Side-chain replacements in a minibinder against a Helicobacter pyrophosphokinase

A tryptophan, the only one in the target sequence, sits among phenylalanines, a methionine and several polar residues at the site considered here. The target is 2-amino-4-hydroxy-6-hydroxymethyldihydropteridine pyrophosphokinase from Helicobacter, and a 76-residue minibinder meets it with two helices and a loop. All structures and outcomes below are predictions from a structural model, plausible but untested by experiment.

Target sequence: MNLTLSASMYYPKIFSKTHRDSKRHNVVLLGIGGNQPQTPKAFRNLVRVLYANPNISHIESSSLLENPAFGFIHQPSFINATLFLHTAYTLTELYALVFYLERRFGRPRKRAFKNAPRIIDIDIIFFNTLILKRGYLTIPHPHWQNRESVCIPMSFMKFH

Starting binder sequence: MIEIDMIVPADATFRNLLLGFAEGYRQRREHPDKPVVVRYLFQATPDTERIAERTKEFFRQLLEGLNKAGLRFEVR

Structure prediction before any mutation:
């Protein structure tokens, strides 16, 4: 197994948010990835924004999984991580948030073509015991159990 | 063989599943010459039996296709 883990995305895994609401929060796993020079900074900014969000009461990040480009010189490595969240957002609201965050952190300044590369991709992998398949959204995310880019980062998490 | 028993509540979520997965995956990596089995043991009362059966089905669906050489998962 050719695994490279980096501590560059290590964030405080214990967020003591003083949300004293006794309401149940949704439990979520996100997969995040990218292969651009800006990707590590985008991951850090993403976690910071989620940490500051009052509707997110808990966030735990995995370390980065770094995969060198296979045989392609001068290509950046692929970087992957998983995020474990407790959130008051519904699935629909979370989907909208993910879409917004990908655009906020993933848009190039210019050359906005329809399929322009994104600095960061965010997938909703789990939402709680929900099993859902709708055109654009499948929960759990398809093929998650066969993707080392998800399974390896999350295998090091504590899921506090 | 390495056996990992995960006692889970009737209303367990994927969090409980992933705790067992993470431990099983680590044990398989650390001991590649020993098979690993992870068992999810659901704790249910008569009042929660229906919830437990629904949660077991959820676990079984998520564990389908997750069996890797030397790492196996069971729901009980």
């Amino acid at each position: 197994m050719n695994l490279t883990l980096s501590a560059s995305m290590y964030y405080p895994k214990i967020f003591s948010k003083t949300h004293r609401d006794s309401k149940r929060h949704n439990v979520v796993l996100l997969g995040i990835g990218g292969n651009q020079p800006q990707t590590p900074k985008a991951f850090r900014n993403l976690v910071r924004v989620l940490y500051a969000n009052p509707n997110i009461s808990h966030i735990e990040s995995s370390s980065l999984l770094e995969n060198p480009a296979f045989g392609f010189i001068h290509q950046p490595s692929f970087i992957n991580a998983t995020l474990f969240l407790h959130t008051a957002y519904t699935l629909t609201e979370l989907y909208a948030l993910v879409f917004y965050l990908e655009r906020r952190f993933g848009r190039p300044r210019k050359r906005a073509f329809k399929n322009a590369p994104r600095i960061i991709d965010i997938d909703i992998i789990f939402f709680n015991t929900l099993i859902l398949k709708r055109g654009y959204l499948t929960i759990p995310h398809p093929h998650w159990q066969n993707r080392e880019s998800v399974c390896i980062p999350m295998s090091f998490m504590k899921f506090h | 063989m390495i056996e990992i028993d995960m006692i889970v509540p009737a209303d367990a979520t994927f969090r409980n599943l992933l705790l067992g997965f993470a431990e099983g995956y680590r044990q398989r990596r650390e001991h590649p010459d020993k098979p690993v089995v992870v068992r999810y043991l659901f704790q249910a009362t008569p009042d929660t039996e229906r919830i437990a059966e629904r949660t077991k089905e959820f676990f079984r669906q998520l564990l389908e296709g997750l069996n890797k050489a030397g790492l196996r998962f069971e729901v009980r």

Each replacement is made in the working design, meaning the best binder so far, and is judged against it.

1. What does Leu18Tyr do in the binder's first helix? Predicted affinity falls, and leucine stays. Leucine rests against target Phe126, Trp144, Met154 and Phe159, whereas tyrosine trades Trp144 for Phe84, with which binder Phe14 and Arg15 lose contact. The larger, hydroxyl-bearing ring may crowd its neighbors in this nonpolar patch.

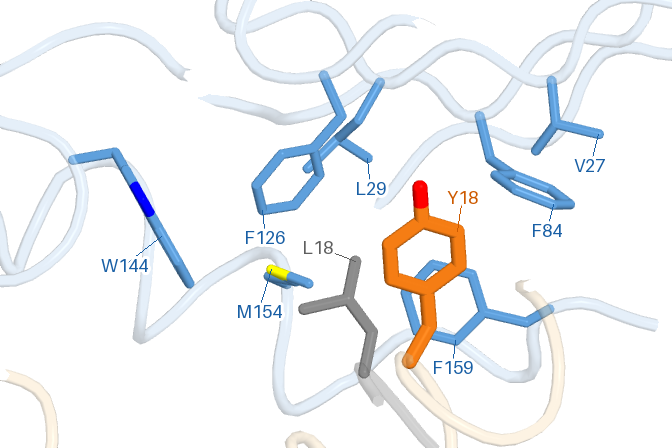
Leu18Tyr is shown near target Phe84, Phe126, Trp144, Met154 and Phe159, with the old side chain gray, the new one orange and target residues blue. Only one of the repeated predictions is pictured each time, with dashes for its possible hydrogen bonds; the text goes by what most predictions agree on, which may be fewer bonds.

2. How does Glu64Thr fare in the binder's loop? It is predicted to be neutral and is not kept. The backbone hydrogen bond from glutamate to target Gln145 gives way to a glancing contact, which suggests that the bond contributes little in this setting.

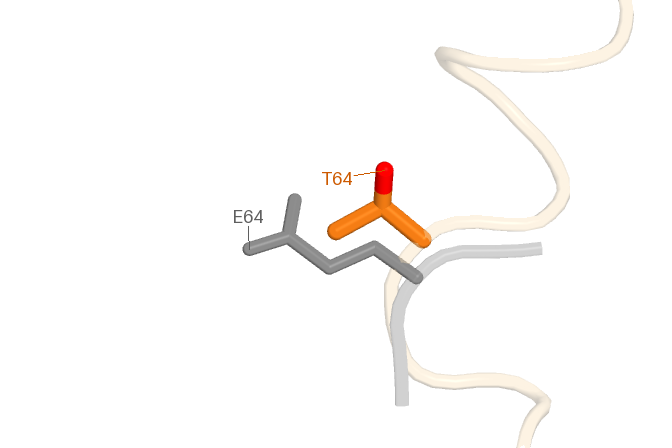
Glu64Thr is shown with no target residue near enough to draw.

3. What follows from Leu18His? This design is expected to be a weaker binder and is set aside. Leucine lies among the target's aromatic rings, but the histidine variant cannot be placed reliably, so its contacts are unknown. A polar ring plausibly suits such oily surroundings less well.

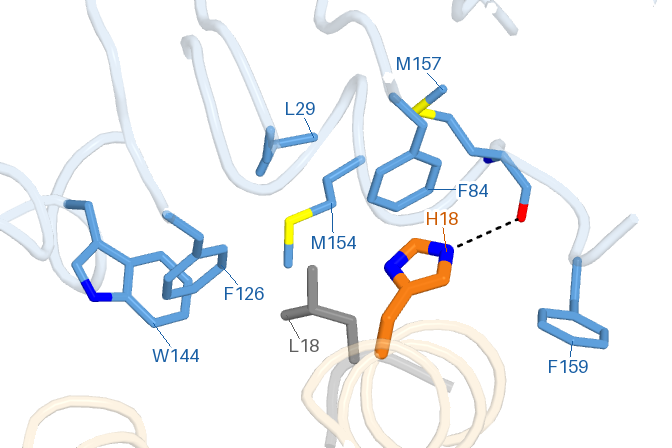
Leu18His appears among target Phe84, Phe126, Trp144, Met154 and Phe159.

4. Does Gly65Tyr, in the binder's loop, make a difference? Predicted affinity holds about level, so glycine remains. Glycine only brushes target Gln145 and Asn146, while tyrosine reaches Pro140. Binder Arg26 gains packing too, but binder Phe14 and Arg15 lose target Phe84, and these shifts may cancel.

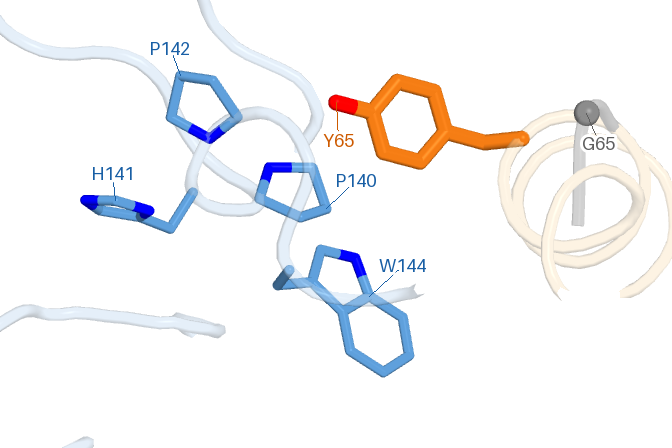
Gly65Tyr is shown near target Pro140, His141, Pro142 and Trp144, with the old binder overlaid on the new pose.

5. What comes of Phe58Thr in the second helix? The modelled interface improves, and this becomes the working design. Phenylalanine spans target Thr129 and Ile131. Threonine touches only Thr129, but binder Leu62 now settles against both, although some first-helix contacts are lost. Removing the bulky ring may let the second helix sit more comfortably along this target loop.

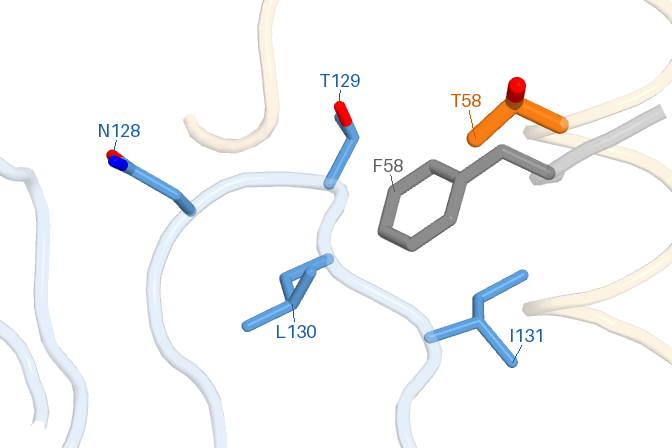
Phe58Thr is drawn beside target Asn128, Thr129, Leu130 and Ile131.

6. How does Leu18Ile compare? It is computed to make little difference, and leucine is retained. In the working design, leucine touches target Phe84, Phe126 and Phe159; isoleucine exchanges Phe84 for Met154. An aliphatic side chain of the same size apparently fills the patch about equally well.

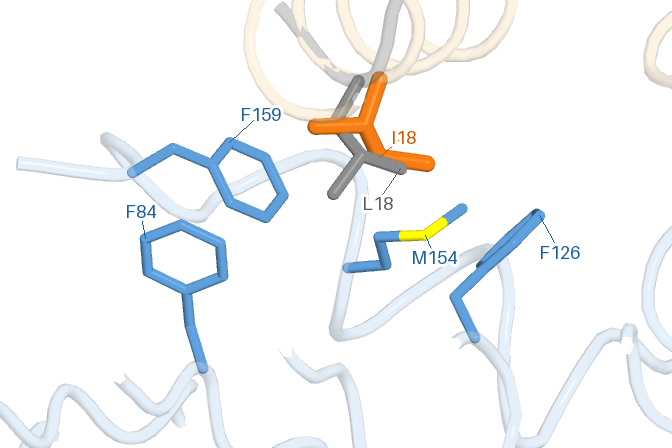
Leu18Ile is shown with target Phe84, Phe126, Met154 and Phe159.

7. What is the effect of Arg26Glu in the first helix? Predicted affinity falls sharply, so arginine stays. Arginine lies against target Ser155 and hydrogen-bonds to its backbone, while glutamate makes no lasting contact with the target. A carboxylate cannot donate a hydrogen bond to a backbone carbonyl and may be repelled by it, which could account for the loss.

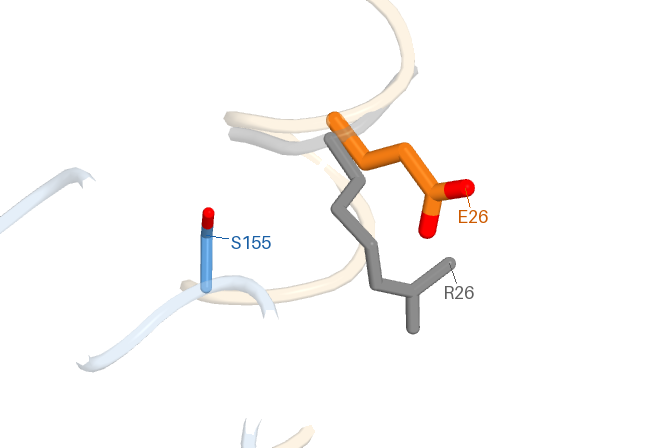
Arg26Glu appears next to target Ser155.

8. Where does Leu66Ala, in the loop, leave the binder? The replacement is predicted to be beneficial and joins Phe58Thr in the working design. Leucine presses against target Trp144 and Gln145, whereas alanine merely grazes Gln145. Binder Glu64 regains its backbone hydrogen bond to Gln145, so the smaller side chain may allow a better approach of the whole loop.

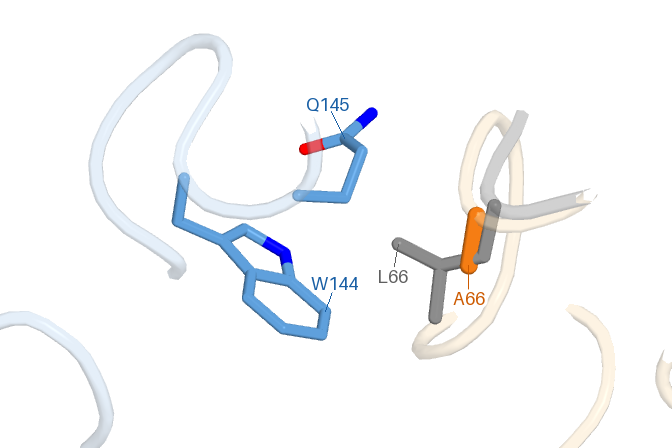
Leu66Ala is drawn with target Trp144 and Gln145.

9. What happens with Phe21Asp in the first helix? The modelled interface deteriorates greatly, and the replacement is dropped. The phenyl ring covers target Trp144, Cys151 and Met154, while aspartate scarcely reaches Trp144 and Met154. New hydrogen bonds from binder Tyr25 and Arg29 apparently cannot make up for putting a short, charged group over a hydrophobic surface.

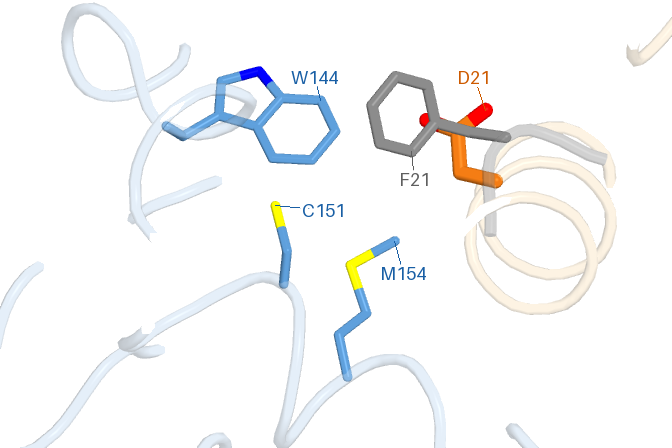
Phe21Asp is shown facing target Trp144, Cys151 and Met154.

10. How does the binder respond to Glu64Val? The change is computed to be unfavorable, so glutamate remains. Both residues hydrogen-bond to target Gln145 through their backbone, and the contacts do not explain the result. Since the similarly shaped threonine is tolerated in design 2, this loop position may prefer some polarity.

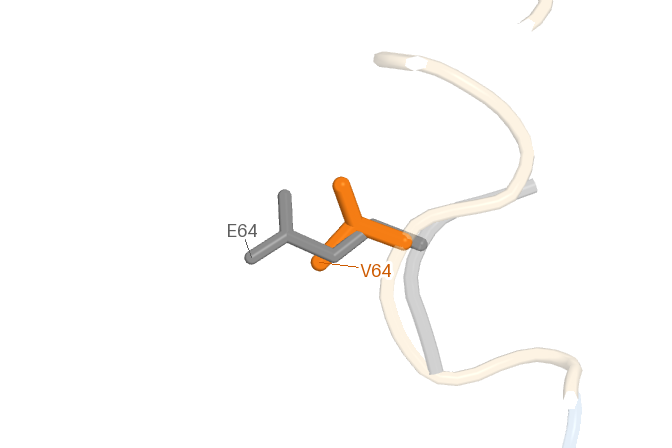
Glu64Val appears without target residues, none being close enough to draw.

11. What does Phe21Tyr bring? Predicted affinity falls, and phenylalanine is retained. Either ring contacts target Trp144, Cys151 and Met154, so the contacts offer no explanation. The added hydroxyl might be awkward to accommodate in this particular design.

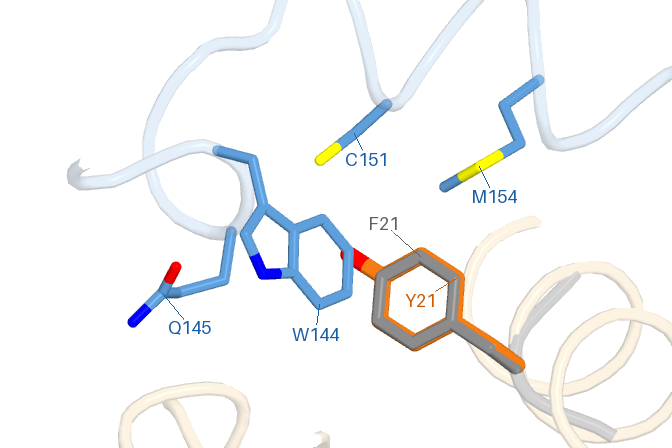
Phe21Tyr is drawn near target Trp144, Gln145, Cys151 and Met154.

12. How does Leu18Arg turn out? It is expected to give a much weaker binder and is discarded. Leucine's packing with target Phe84, Phe126 and Phe159 gives way to faint contact with Val27, Met154 and His160. Binder Arg15 also loses its hydrogen bond to target Phe159. The cost of burying a charge probably keeps arginine out of the aromatic patch.

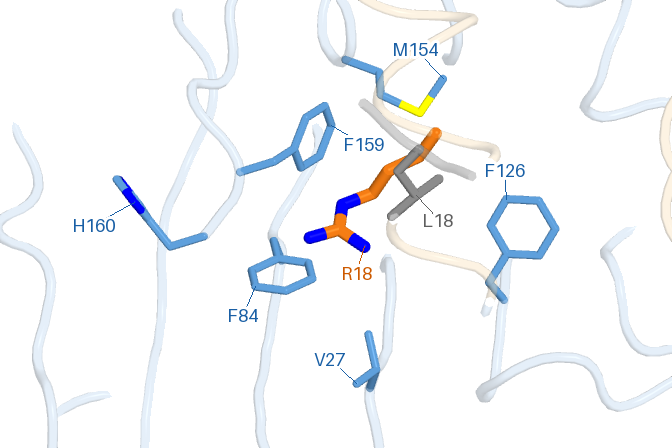
Leu18Arg is shown among target Val27, Phe84, Phe126, Met154, Phe159 and His160.

13. What results from Ala22Leu in the first helix? It is predicted to be strongly deleterious, so alanine stays. Alanine sits against target Ser155, and leucine adds Met154 and Phe159. However, binder Phe21 loses target Met154 and binder Leu18 loses target Phe84. The larger side chain seems to wedge into a tight space at its neighbors' expense.

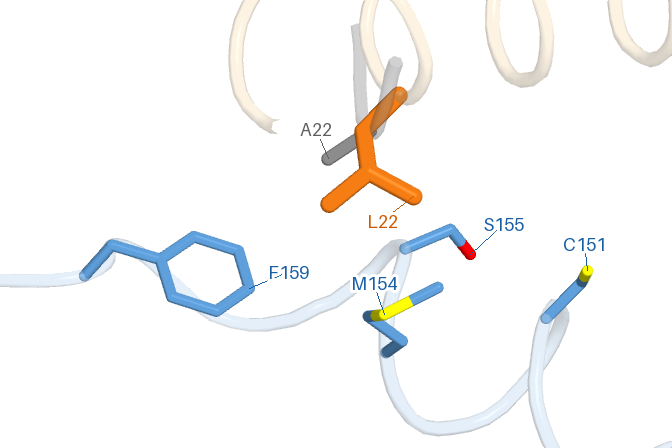
Ala22Leu appears with target Cys151, Met154, Ser155 and Phe159.

14. Does Arg15Glu, a charge reversal in the first helix, matter? Predicted affinity is essentially unchanged, and arginine is kept. Arginine leans on target Phe159 and hydrogen-bonds to its backbone; glutamate lies against target Val27 and Phe84 instead. The new packing may compensate, and a positive charge appears unnecessary here.

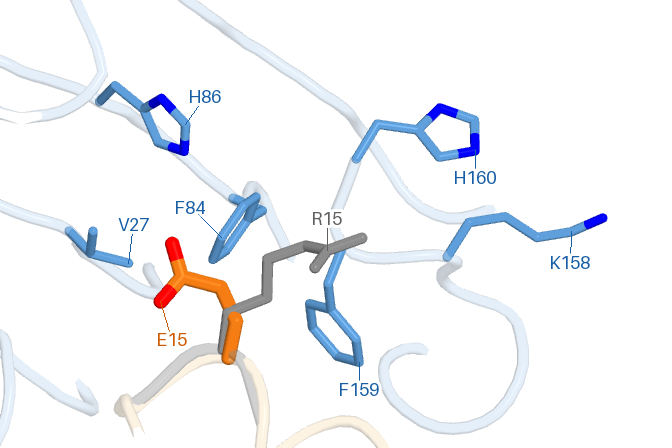
Arg15Glu is drawn near target Val27, Phe84, Lys158 and Phe159.

15. What does Gln61Ala do in the second helix? The modelled interface deteriorates, so glutamine remains. Glutamine lies along target Ile131, which alanine hardly reaches. Even a polar residue can supply nonpolar packing through its methylene groups, and that is probably what is lost.

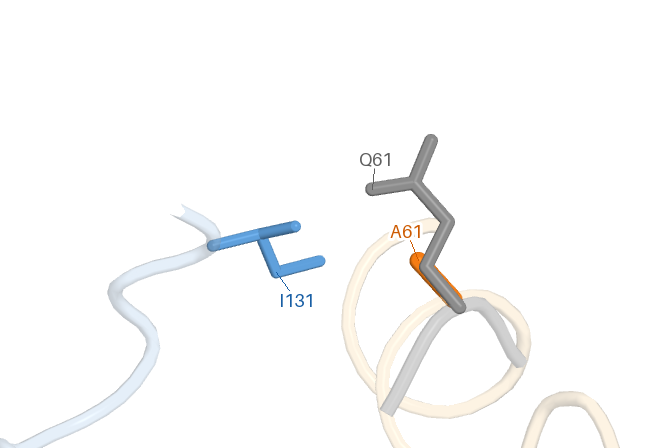
Gln61Ala is shown beside target Ile131.

16. How does Phe14Leu fare in the first helix? Predicted affinity rises, and the replacement is carried forward with Phe58Thr/Leu66Ala. Leucine keeps the ring's contacts with target Val27, Phe126 and Asn128, while binder Arg15 shifts its packing from target Phe159 to Phe84. The contacts give no clear reason, though a smaller, more flexible hydrophobe may fit more easily.

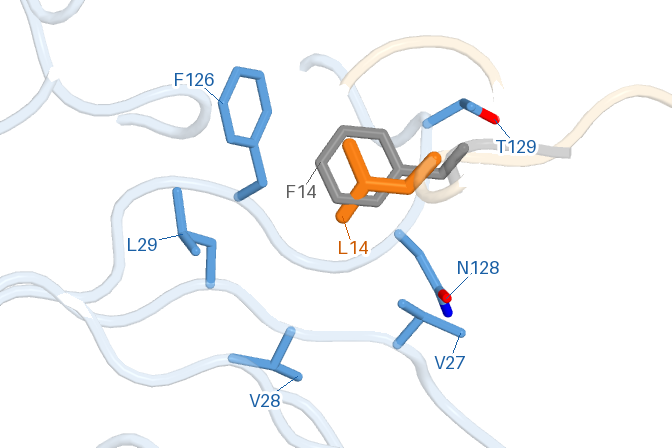
Phe14Leu appears among target Val27, Leu29, Phe126 and Asn128.

17. What does Phe21Tyr do now that the binder carries Leu14? Here it is predicted to be neutral, and it is not adopted. The ring still meets target Trp144, Cys151 and Met154, and binder Leu62 gains target Phe126. Comparison with design 11 suggests that the hydroxyl's cost depends on the rest of the interface.

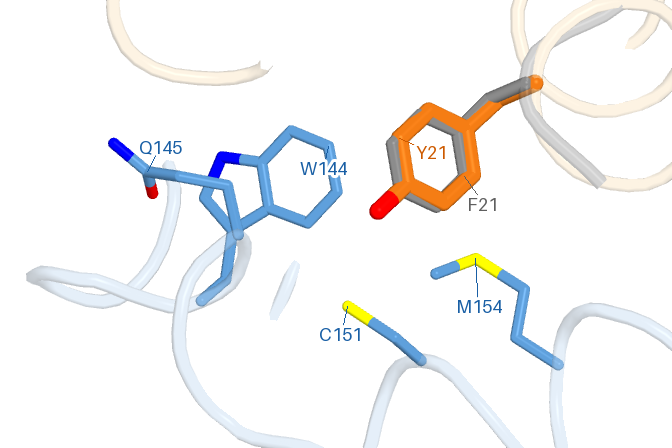
Phe21Tyr is shown with target Trp144, Gln145, Cys151 and Met154.

18. What is the outcome of Arg26Asn? The modelled interface is about as good as before, so arginine stays. Asparagine gives up contact with target Phe156 but preserves the hydrogen bond to the Ser155 backbone and also bonds to that serine's side chain. Binder Arg29 moves from target Ile152 to Ser155 and Phe156. Set beside the glutamate result, this suggests that hydrogen-bond donation matters more than positive charge.

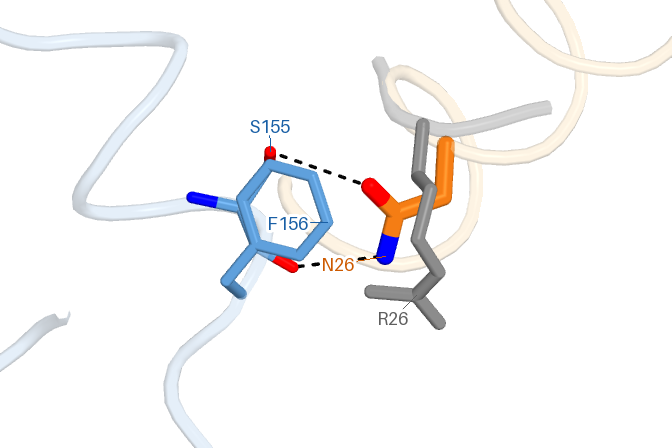
Arg26Asn is drawn next to target Ser155 and Phe156.

19. How does Glu64Thr behave in the current working design? Predicted affinity hardly moves, and glutamate is retained. This time threonine preserves the backbone hydrogen bond to target Gln145, and binder Leu62 picks up target Phe126. The result fits a position that accepts a polar side chain with or without a charge.

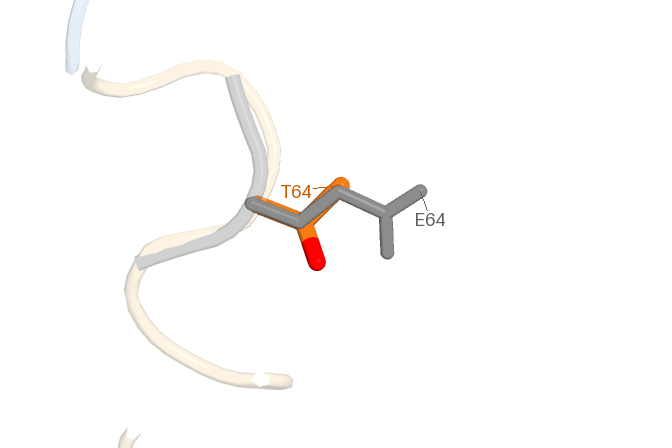
Glu64Thr is shown with no target residue within drawing distance.

The best design overall is design 16, which carries Phe14Leu/Phe58Thr/Leu66Ala. It is expected to be a much stronger binder than the starting sequence, and its interface is modelled with confidence.

Final binder sequence: MIEIDMIVPADATLRNLLLGFAEGYRQRREHPDKPVVVRYLFQATPDTERIAERTKETFRQLLEGANKAGLRFEVR

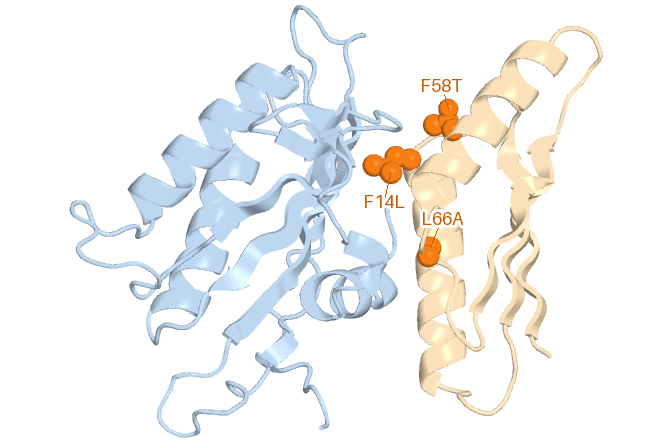
The whole final complex is shown with the target pale blue, the binder pale orange and the side chains that differ from the start as orange spheres.

The predictions favor a binder whose first helix lays nonpolar side chains across the target's aromatic surface. Binder position 18 suits leucine or isoleucine against target Phe126 and Phe159. Position 21 does most consistently with phenylalanine over target Trp144, Cys151 and Met154, while position 14 prefers leucine to phenylalanine. Near target Ser155, the model favors a small residue at binder position 22 and a hydrogen-bond donor, arginine or asparagine, at 26. Binder Leu19 and Tyr25 also pack in the interface, although no replacement tests them.

In the second helix and loop, the predictions favor the smaller threonine at 58 and alanine at 66, enough length at 61 to reach target Ile131 alongside binder Leu62, and a polar residue at 64. They weigh against tyrosine or histidine at 18, and most heavily against a charge at 18 or 21, added bulk at 22 and an acidic side chain at 26.